Scientist: The target is a bacterial zeta toxin domain-containing protein.

Target sequence: MEQKKIVMIAGPNGAGKTTFAREFLPNEAHCLTFINADLIAAGLSPFAPERAAVKAGRLMVQAMKEAVSHGESFAFETTLSGIAYARAIPEWQAQGYRVKLVFLELPNAEIAIARVAERVRQGGHDVPELTIRRRFAAGLNNFHFFYKTLVDSWLHFDSSGDEITLIDWSENER

Starting binder: MSEEELYREAFEALRRGDRERLREVMKEYFELPGGKEAFIFFFLDGVLPWPPSEEQRKLVLKVAEEVERE

Structure prediction before any mutation:
Amino acid sequence: MEQKKIVMIAGPNGAGKTTFAREFLPNEAHCLTFINADLIAAGLSPFAPERAAVKAGRLMVQAMKEAVSHGESFAFETTLSGIAYARAIPEWQAQGYRVKLVFLELPNAEIAIARVAERVRQGGHDVPELTIRRRFAAGLNNFHFFYKTLVDSWLHFDSSGDEITLIDWSENER
Amino acid sequence: MSEEELYREAFEALRRGDRERLREVMKEYFELPGGKEAFIFFFLDGVLPWPPSEEQRKLVLKVAEEVERE
């Protein structure tokens, strides 16, 4: 019996979350529904996605609510810099979901900043350095302090090199 | 107003300490389908280009509760 699941693809700006998700979700997680606010914004406003960022986020939240209401599996990405998911995870679990967290770590904020800067040089949108540093620190702390013990399982990867390397993993007892 | 304009107005109101303007903007945004949850979720998760400070997050949550009770 296959249990419905929610897959969180997490990590700092520049960690390669969307690229990782493209390979991981269909092939390893067997989950084809991926809700990504950046992709929604690009679809609504391909020449200026920042103009649709707020609407894309609202549509993401609505899509998650709809999937939950139908008992459907889905995945999404986040920096984990906020604490909203710490409240959401127990609610999803109470509805029968298994929640899996994949965290893509970079060694330090300097690498995250450099990767975002390269994205900007290639025409992507910028994120202020102080914001990158704050999200990097908050996401890493939230992963270790809040999320690792809340989810049903987690995978922790080093994404600093050309190949992503597994650092650690766990299956939490429920 | 567009959703981007409402968010920007909320952020500017919060930065100025203009609680009344923040409330007005929230009332309008919360009329959108899923607007309340989305607005609060974005400020707490910090995914938007202008993430609020911790003090601003606390004020957003407080005003949102007040708007909800109306």

Colleague: All structures and binding outcomes here are computed predictions, not measurements.

Scientist: What happens with E4R, P33A and A38I in the binder?

Colleague: E4 lies against target R51 and V54 and hydrogen-bonds to the backbone of A53 and V54. P33's backbone bonds to target R58 and Q62, and A38 rests on R58 and V61. The mutant ranks far lower, so the starting design remains the parent sequence. No reliable pose emerges, leaving the cause unclear.

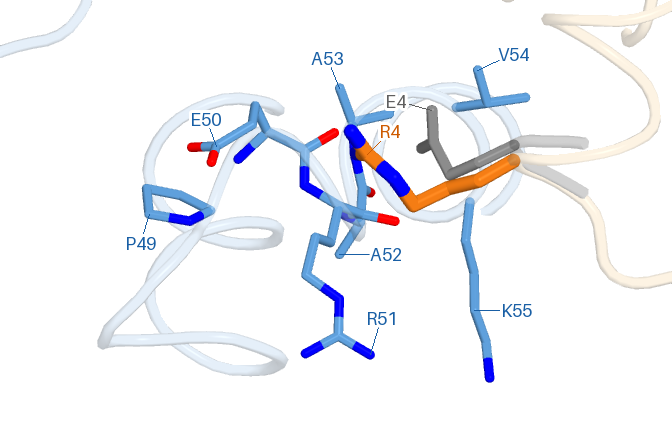
E4R is overlaid on the earlier pose near target R51, A53 and V54, with the old side chain gray, the new one orange and target residues blue. In every panel, a dashed line is a polar contact in that particular model; some don't hold up in repeat predictions, and the text doesn't count them.

Scientist: How about A38V, F42V and L44F, all in the binder's third helix?

Colleague: A38 meets target R58 and V61, F42 covers G57 and R58, and L44 touches A84. The modelled interaction gets stronger, and all three changes are kept. The pose shifts: V38 retains its partners, V42 sits on target A53 and V54, and F44's backbone hydrogen-bonds to target S81 and R134. Redistributing hydrophobic bulk may seat the helix better, though no single change can be credited.

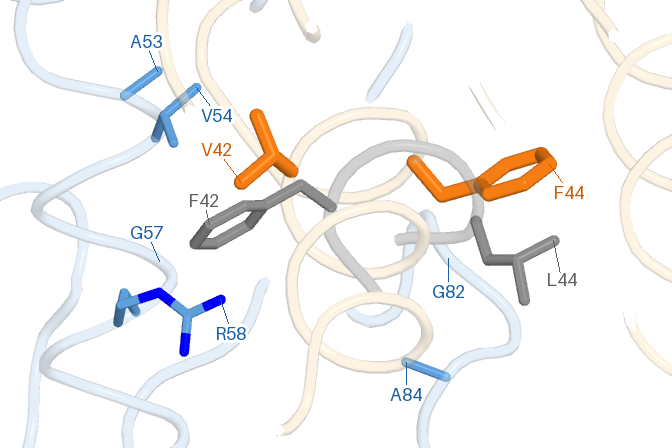
F42V and L44F are shown with target A53, V54, G57, R58, G82 and A84.

Scientist: And P51Y with S53D, in the following loop?

Colleague: P51 leans on target L130, while S53 has no stable partner. This mutant ranks higher and becomes the parent sequence. Y51 hydrogen-bonds to target S81, lies along T131, R134 and R135, and bonds to R134 through its backbone. D53 only grazes that arginine. The loop's wider contact probably helps, and an acid may suit this basic patch.

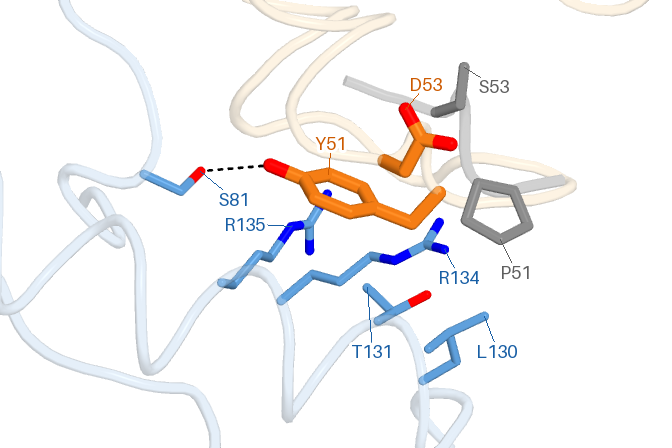
P51Y and S53D appear beside target S81, L130, T131, R134 and R135.

Scientist: What do G34D, I40L and L48E do?

Colleague: G34, just before the third helix, brushes target R58 and K65. I40 rests on target A84, and loop residue L48 skims R135. The calculation favors the set, which carries forward. D34 forms a salt bridge with target K65, which may contribute, though its effect is not isolated. L40 only grazes target A84, and E48 lightly touches P128, T131 and R135.

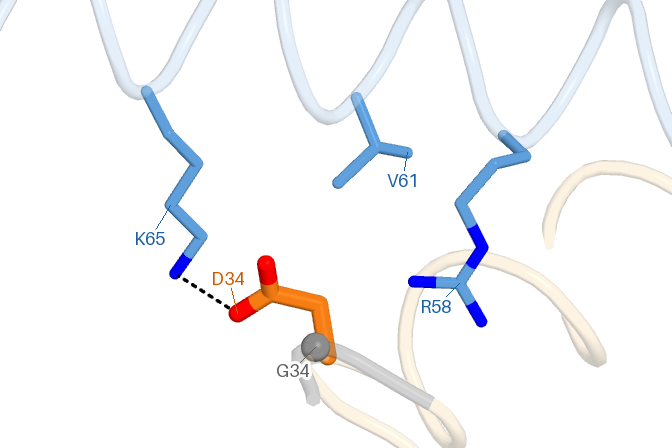
G34D is drawn with target R58, V61 and K65.

Scientist: Suppose the changes are L32A, F41L and E48R?

Colleague: L32 grazes target R58, F41 spans A37, G57 and M60, and E48 sits loosely by P128, T131 and R135. The mutant ranks lower and is dropped. L41 retains only target M60, R48 brushes E50, and A32 still grazes R58. Leucine may underfill the ring's site, and reversing a charge near target R135 could also cost something.

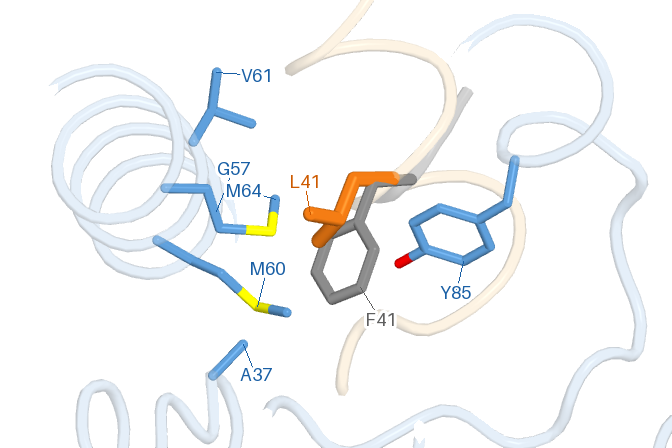
F41L is shown among target A37, G57, M60, V61, M64 and Y85.

Scientist: What about F43M alone?

Colleague: F43, in the third helix, makes no lasting target contact. The change is predicted to boost binding and joins the parent sequence. M43 has no steady partner either, but binder E48 gains a backbone hydrogen bond to target R135, and binder P49 settles on target P128. The effect is presumably indirect, perhaps because flexible methionine lets the neighboring loop adjust.

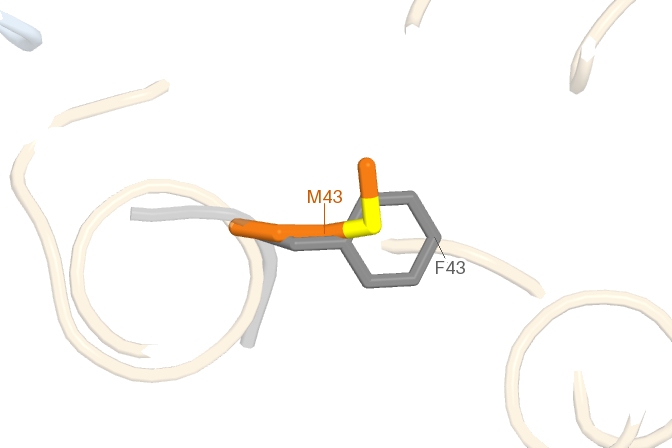
F43M is shown with no target residue near enough to draw.

Scientist: How do V38T, Y51P and Q56E fare?

Colleague: V38 contacts target R58 and V61, and Y51 engages S81, T131, R134 and R135. Q56, in the binder's fourth helix, has no regular partner. The modelled interaction gets much weaker, so none is kept. T38 loses target V61, P51 merely brushes R134, and E56 remains unengaged. Binder F44 also loses its bond to target S81. A polar group at 38 and a constrained loop may both contribute.

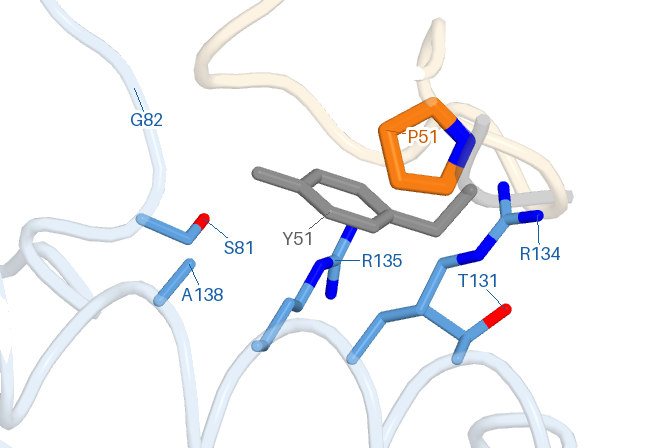
Y51P appears with target S81, T131, R134 and R135.

Scientist: What comes of E3V, E48D and D53I?

Colleague: E3, in the first helix, rests on target V54 and forms a salt bridge with R58. E48's backbone bonds to target R135, and D53 skims R134. The calculation strongly disfavors this mutant, and the parent sequence stands. That bridge and that bond both disappear, as do binder D45's contacts with target T78 and the T79 backbone. I53 now lies against target R134, apparently too little compensation for the lost polar pairings.

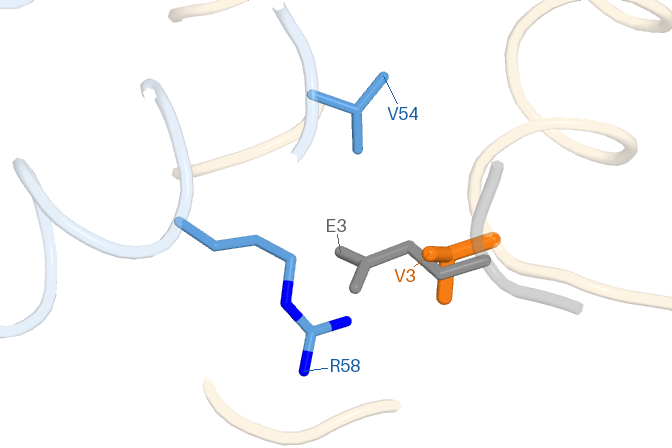
E3V is drawn beside target V54 and R58.

Scientist: And F11E, K36Y and Y51A?

Colleague: F11, in the first helix, has no steady target contact. K36, in the third, puts a positive charge near target R87, and Y51 contacts S81, T131, R134 and R135. The mutant ranks higher, and all three changes stay. Y36 lies against target R87, plausibly relieving repulsion, while E11 has no partner. A51 still touches target T131 and R134 and keeps its backbone bond to R134. The tyrosine at 51 thus seems dispensable, although its removal need not be what helps.

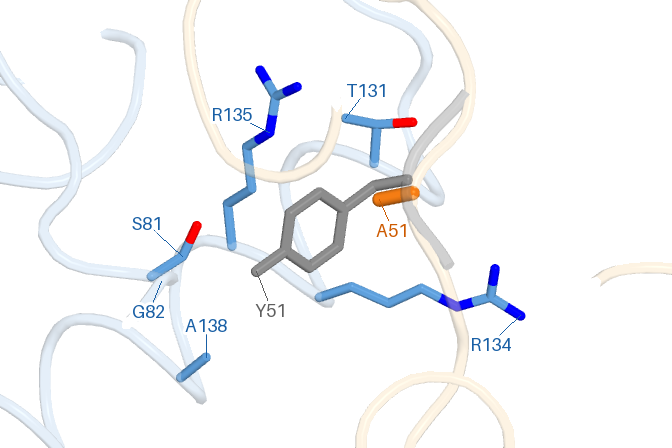
Y51A is shown near target S81, T131, R134 and R135.

Scientist: What follows from P33Q, D34W and V38W?

Colleague: P33's backbone bonds to target R58, D34 touches V61 and pairs with K65, and V38 nestles against R58 and V61. These changes are predicted to diminish binding greatly and are discarded. The binder cannot be placed with confidence, so crowding of the target helix by two tryptophans is only a guess.

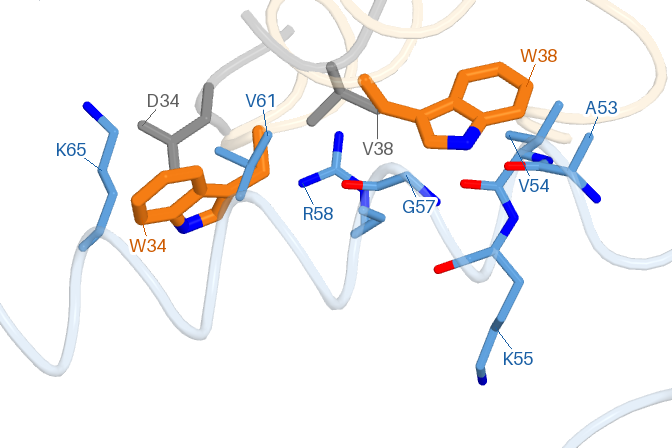
D34W and V38W are overlaid on the earlier pose beside target V54, R58, V61 and K65.

Scientist: Where do E3T, Y36E and E65R lead?

Colleague: E3 touches target V54 and pairs with R58, and Y36 rests on R87. Binder E65, in the fourth helix, has no stable contact. The modelled interaction gets weaker, leaving the parent sequence unchanged. T3 hydrogen-bonds to target R58, E36 gains a salt bridge with R87, and binder R65 stays unengaged. The new bridge seemingly cannot offset losing the old one, along with packing at 3 and 36.

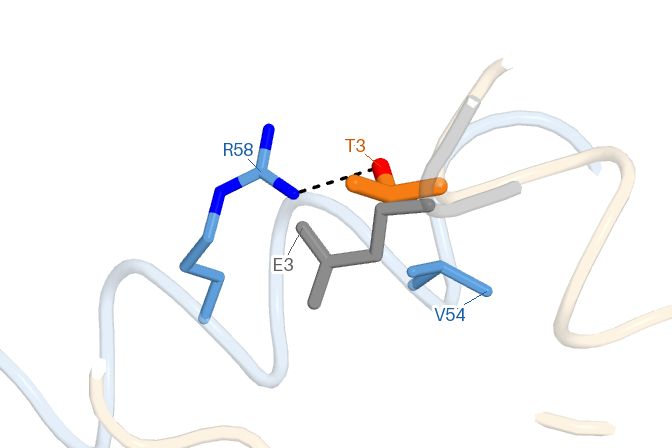
E3T appears next to target V54 and R58.

Scientist: How does E3Y with F44W compare?

Colleague: E3 has its salt bridge to target R58. F44 covers target S81 and G82, and its backbone bonds to T79, S81 and R135. This mutant ranks much lower and is set aside. Y3 touches target R58 without a complementary charge. W44 still covers target S81 and G82, but its backbone now bonds to R134 and R135. Either the missing acid or displacement by the larger ring could be responsible.

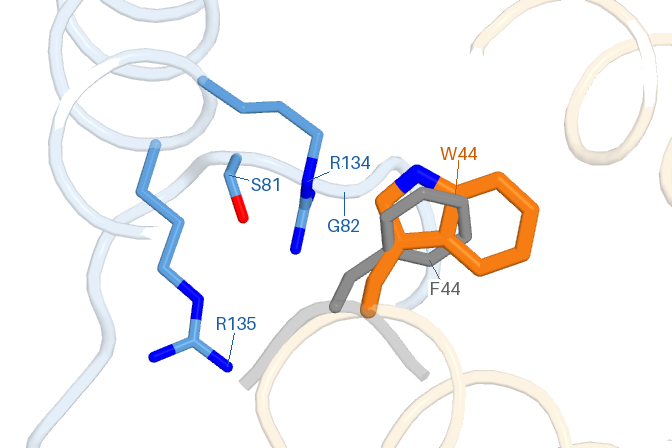
F44W is drawn with target S81, G82, R134 and R135.

Scientist: What if F44L and A51P restore two starting residues?

Colleague: F44 sits on the target's S81 and G82 loop, and A51 on T131 and R134. The pair is heavily disfavored by the calculation and is not retained. L44 hardly reaches that loop, while P51 keeps its backbone bond to target R134 but loses the packing there. Leucine may cover the loop less well than a flat ring, though proline could share the blame.

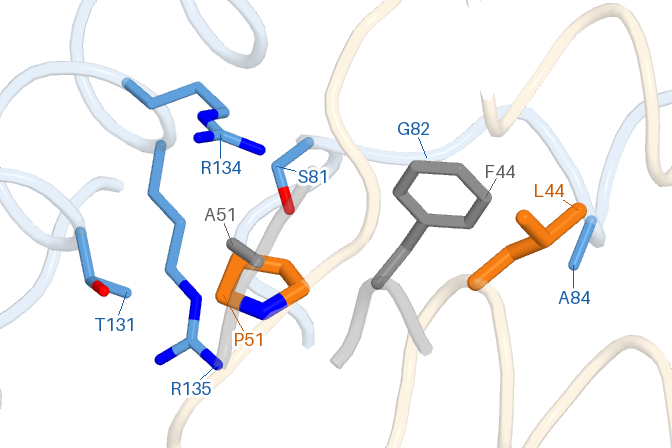
F44L and A51P are shown with target S81, G82, T131 and R134.

Scientist: What about V38T, A51G and D53E?

Colleague: V38 meets target R58 and V61, A51 holds T131 and R134, and D53 grazes R134. The mutant ranks lower and is dropped. T38 hydrogen-bonds to target R58 but again loses V61. G51 barely reaches target R134, and E53 skims L130 and R134. Lost nonpolar contact and a floppier loop are plausible causes.

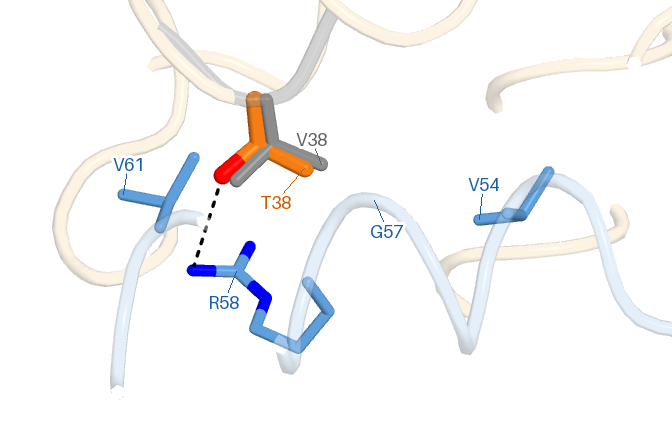
V38T is drawn beside target V54, G57, R58 and V61.

Scientist: And F44L alongside E3R and R8H?

Colleague: F44 covers target S81 and G82, E3 pairs with target R58, and first-helix R8 brushes target E50, A53 and V54. Predicted binding diminishes sharply, so the parent sequence holds. R3 puts a positive charge beside target R58, which is probably repulsive, and H8 has no lasting contact. L44 touches target G82 but keeps only the backbone bond to S81.

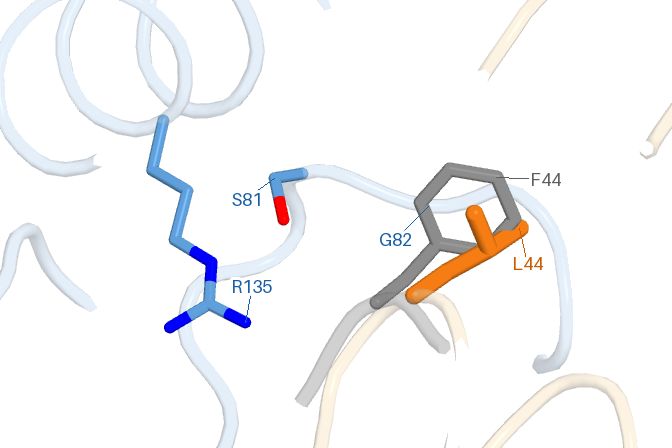
F44L appears beside target S81, G82 and R135.

Scientist: What is the result of Y36L, F41W and A51I?

Colleague: Y36 leans on target R87, F41 fits against A37, G57 and M60, and A51 touches T131 and R134. The calculation disfavors these changes, and none carries forward. L36 scarcely reaches target R87, and W41 trades A37 and G57 for Y85. I51 adds target R135, but binder F44 and D45 each lose a backbone bond. Extra bulk may push these neighbors out of position.

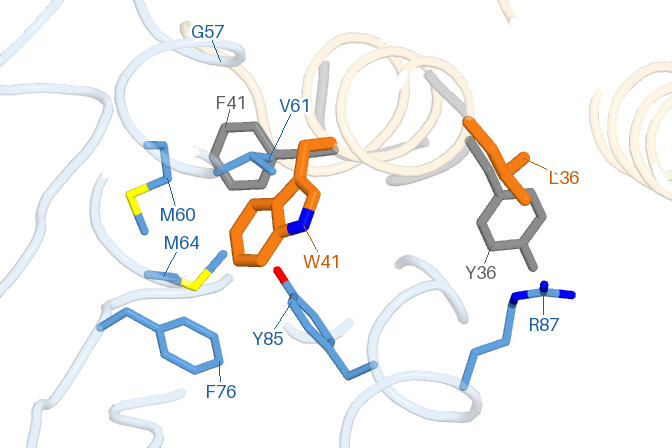
F41W and Y36L are shown with target G57, M60, Y85 and R87.

Scientist: How about Y36L with D53F and E65D?

Colleague: Y36 lies on target R87, D53 brushes R134, and binder E65 has no steady partner. The modelled interaction gets far weaker, and the parent sequence stays. L36 again only grazes target R87, neither F53 nor D65 finds a stable contact, and the binder loses some packing on target V61 and A84. Removing a ring and an acid near arginines may matter, but the contacts do not fully explain so large a drop.

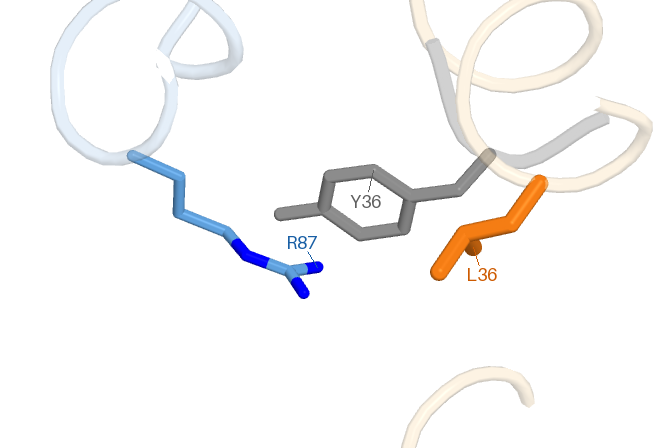
Y36L is drawn next to target R87.

Scientist: Which design is best overall?

Colleague: The one carrying F11E, G34D, K36Y, A38V, I40L, F42V, F43M, L44F, L48E, P51A and S53D. It ranks far higher than the start, with a confidently predicted interface.

Final binder: MSEEELYREAEEALRRGDRERLREVMKEYFELPDGYEVFLFVMFDGVEPWAPDEEQRKLVLKVAEEVERE

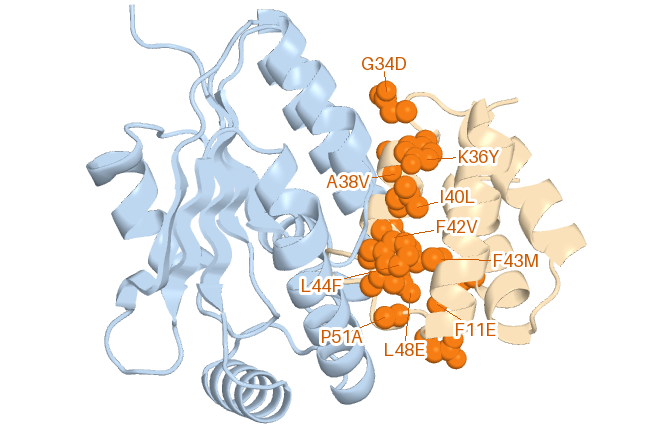
The whole final complex has the target in pale blue and the binder in pale orange, with side chains that differ from the start as orange spheres.

Scientist: So what does this target want from a binder?

Colleague: The predictions favor a third helix with well-sized hydrophobic side chains: V38 on target R58 and V61, F41 on A37, G57 and M60, V42 on A53 and V54, and F44 on S81 and G82. Around them, binder acids meet target bases, E3 with R58, D34 and E37 with K65, and E68 with R87, which binder Y36 also touches. The following binder loop supplies packing from V47 and hydrogen bonds from D45, plus backbone bonds to target R134 and R135. Alanine suffices at 51, and methionine is favored over phenylalanine at 43.

Only F43M is isolated, so the cautions are tentative. The calculation disfavors mutants that remove the acid at binder position 3 or 53, put polar or bulkier residues at 38, resize the phenylalanines at 41 or 44, or place proline or glycine at 51.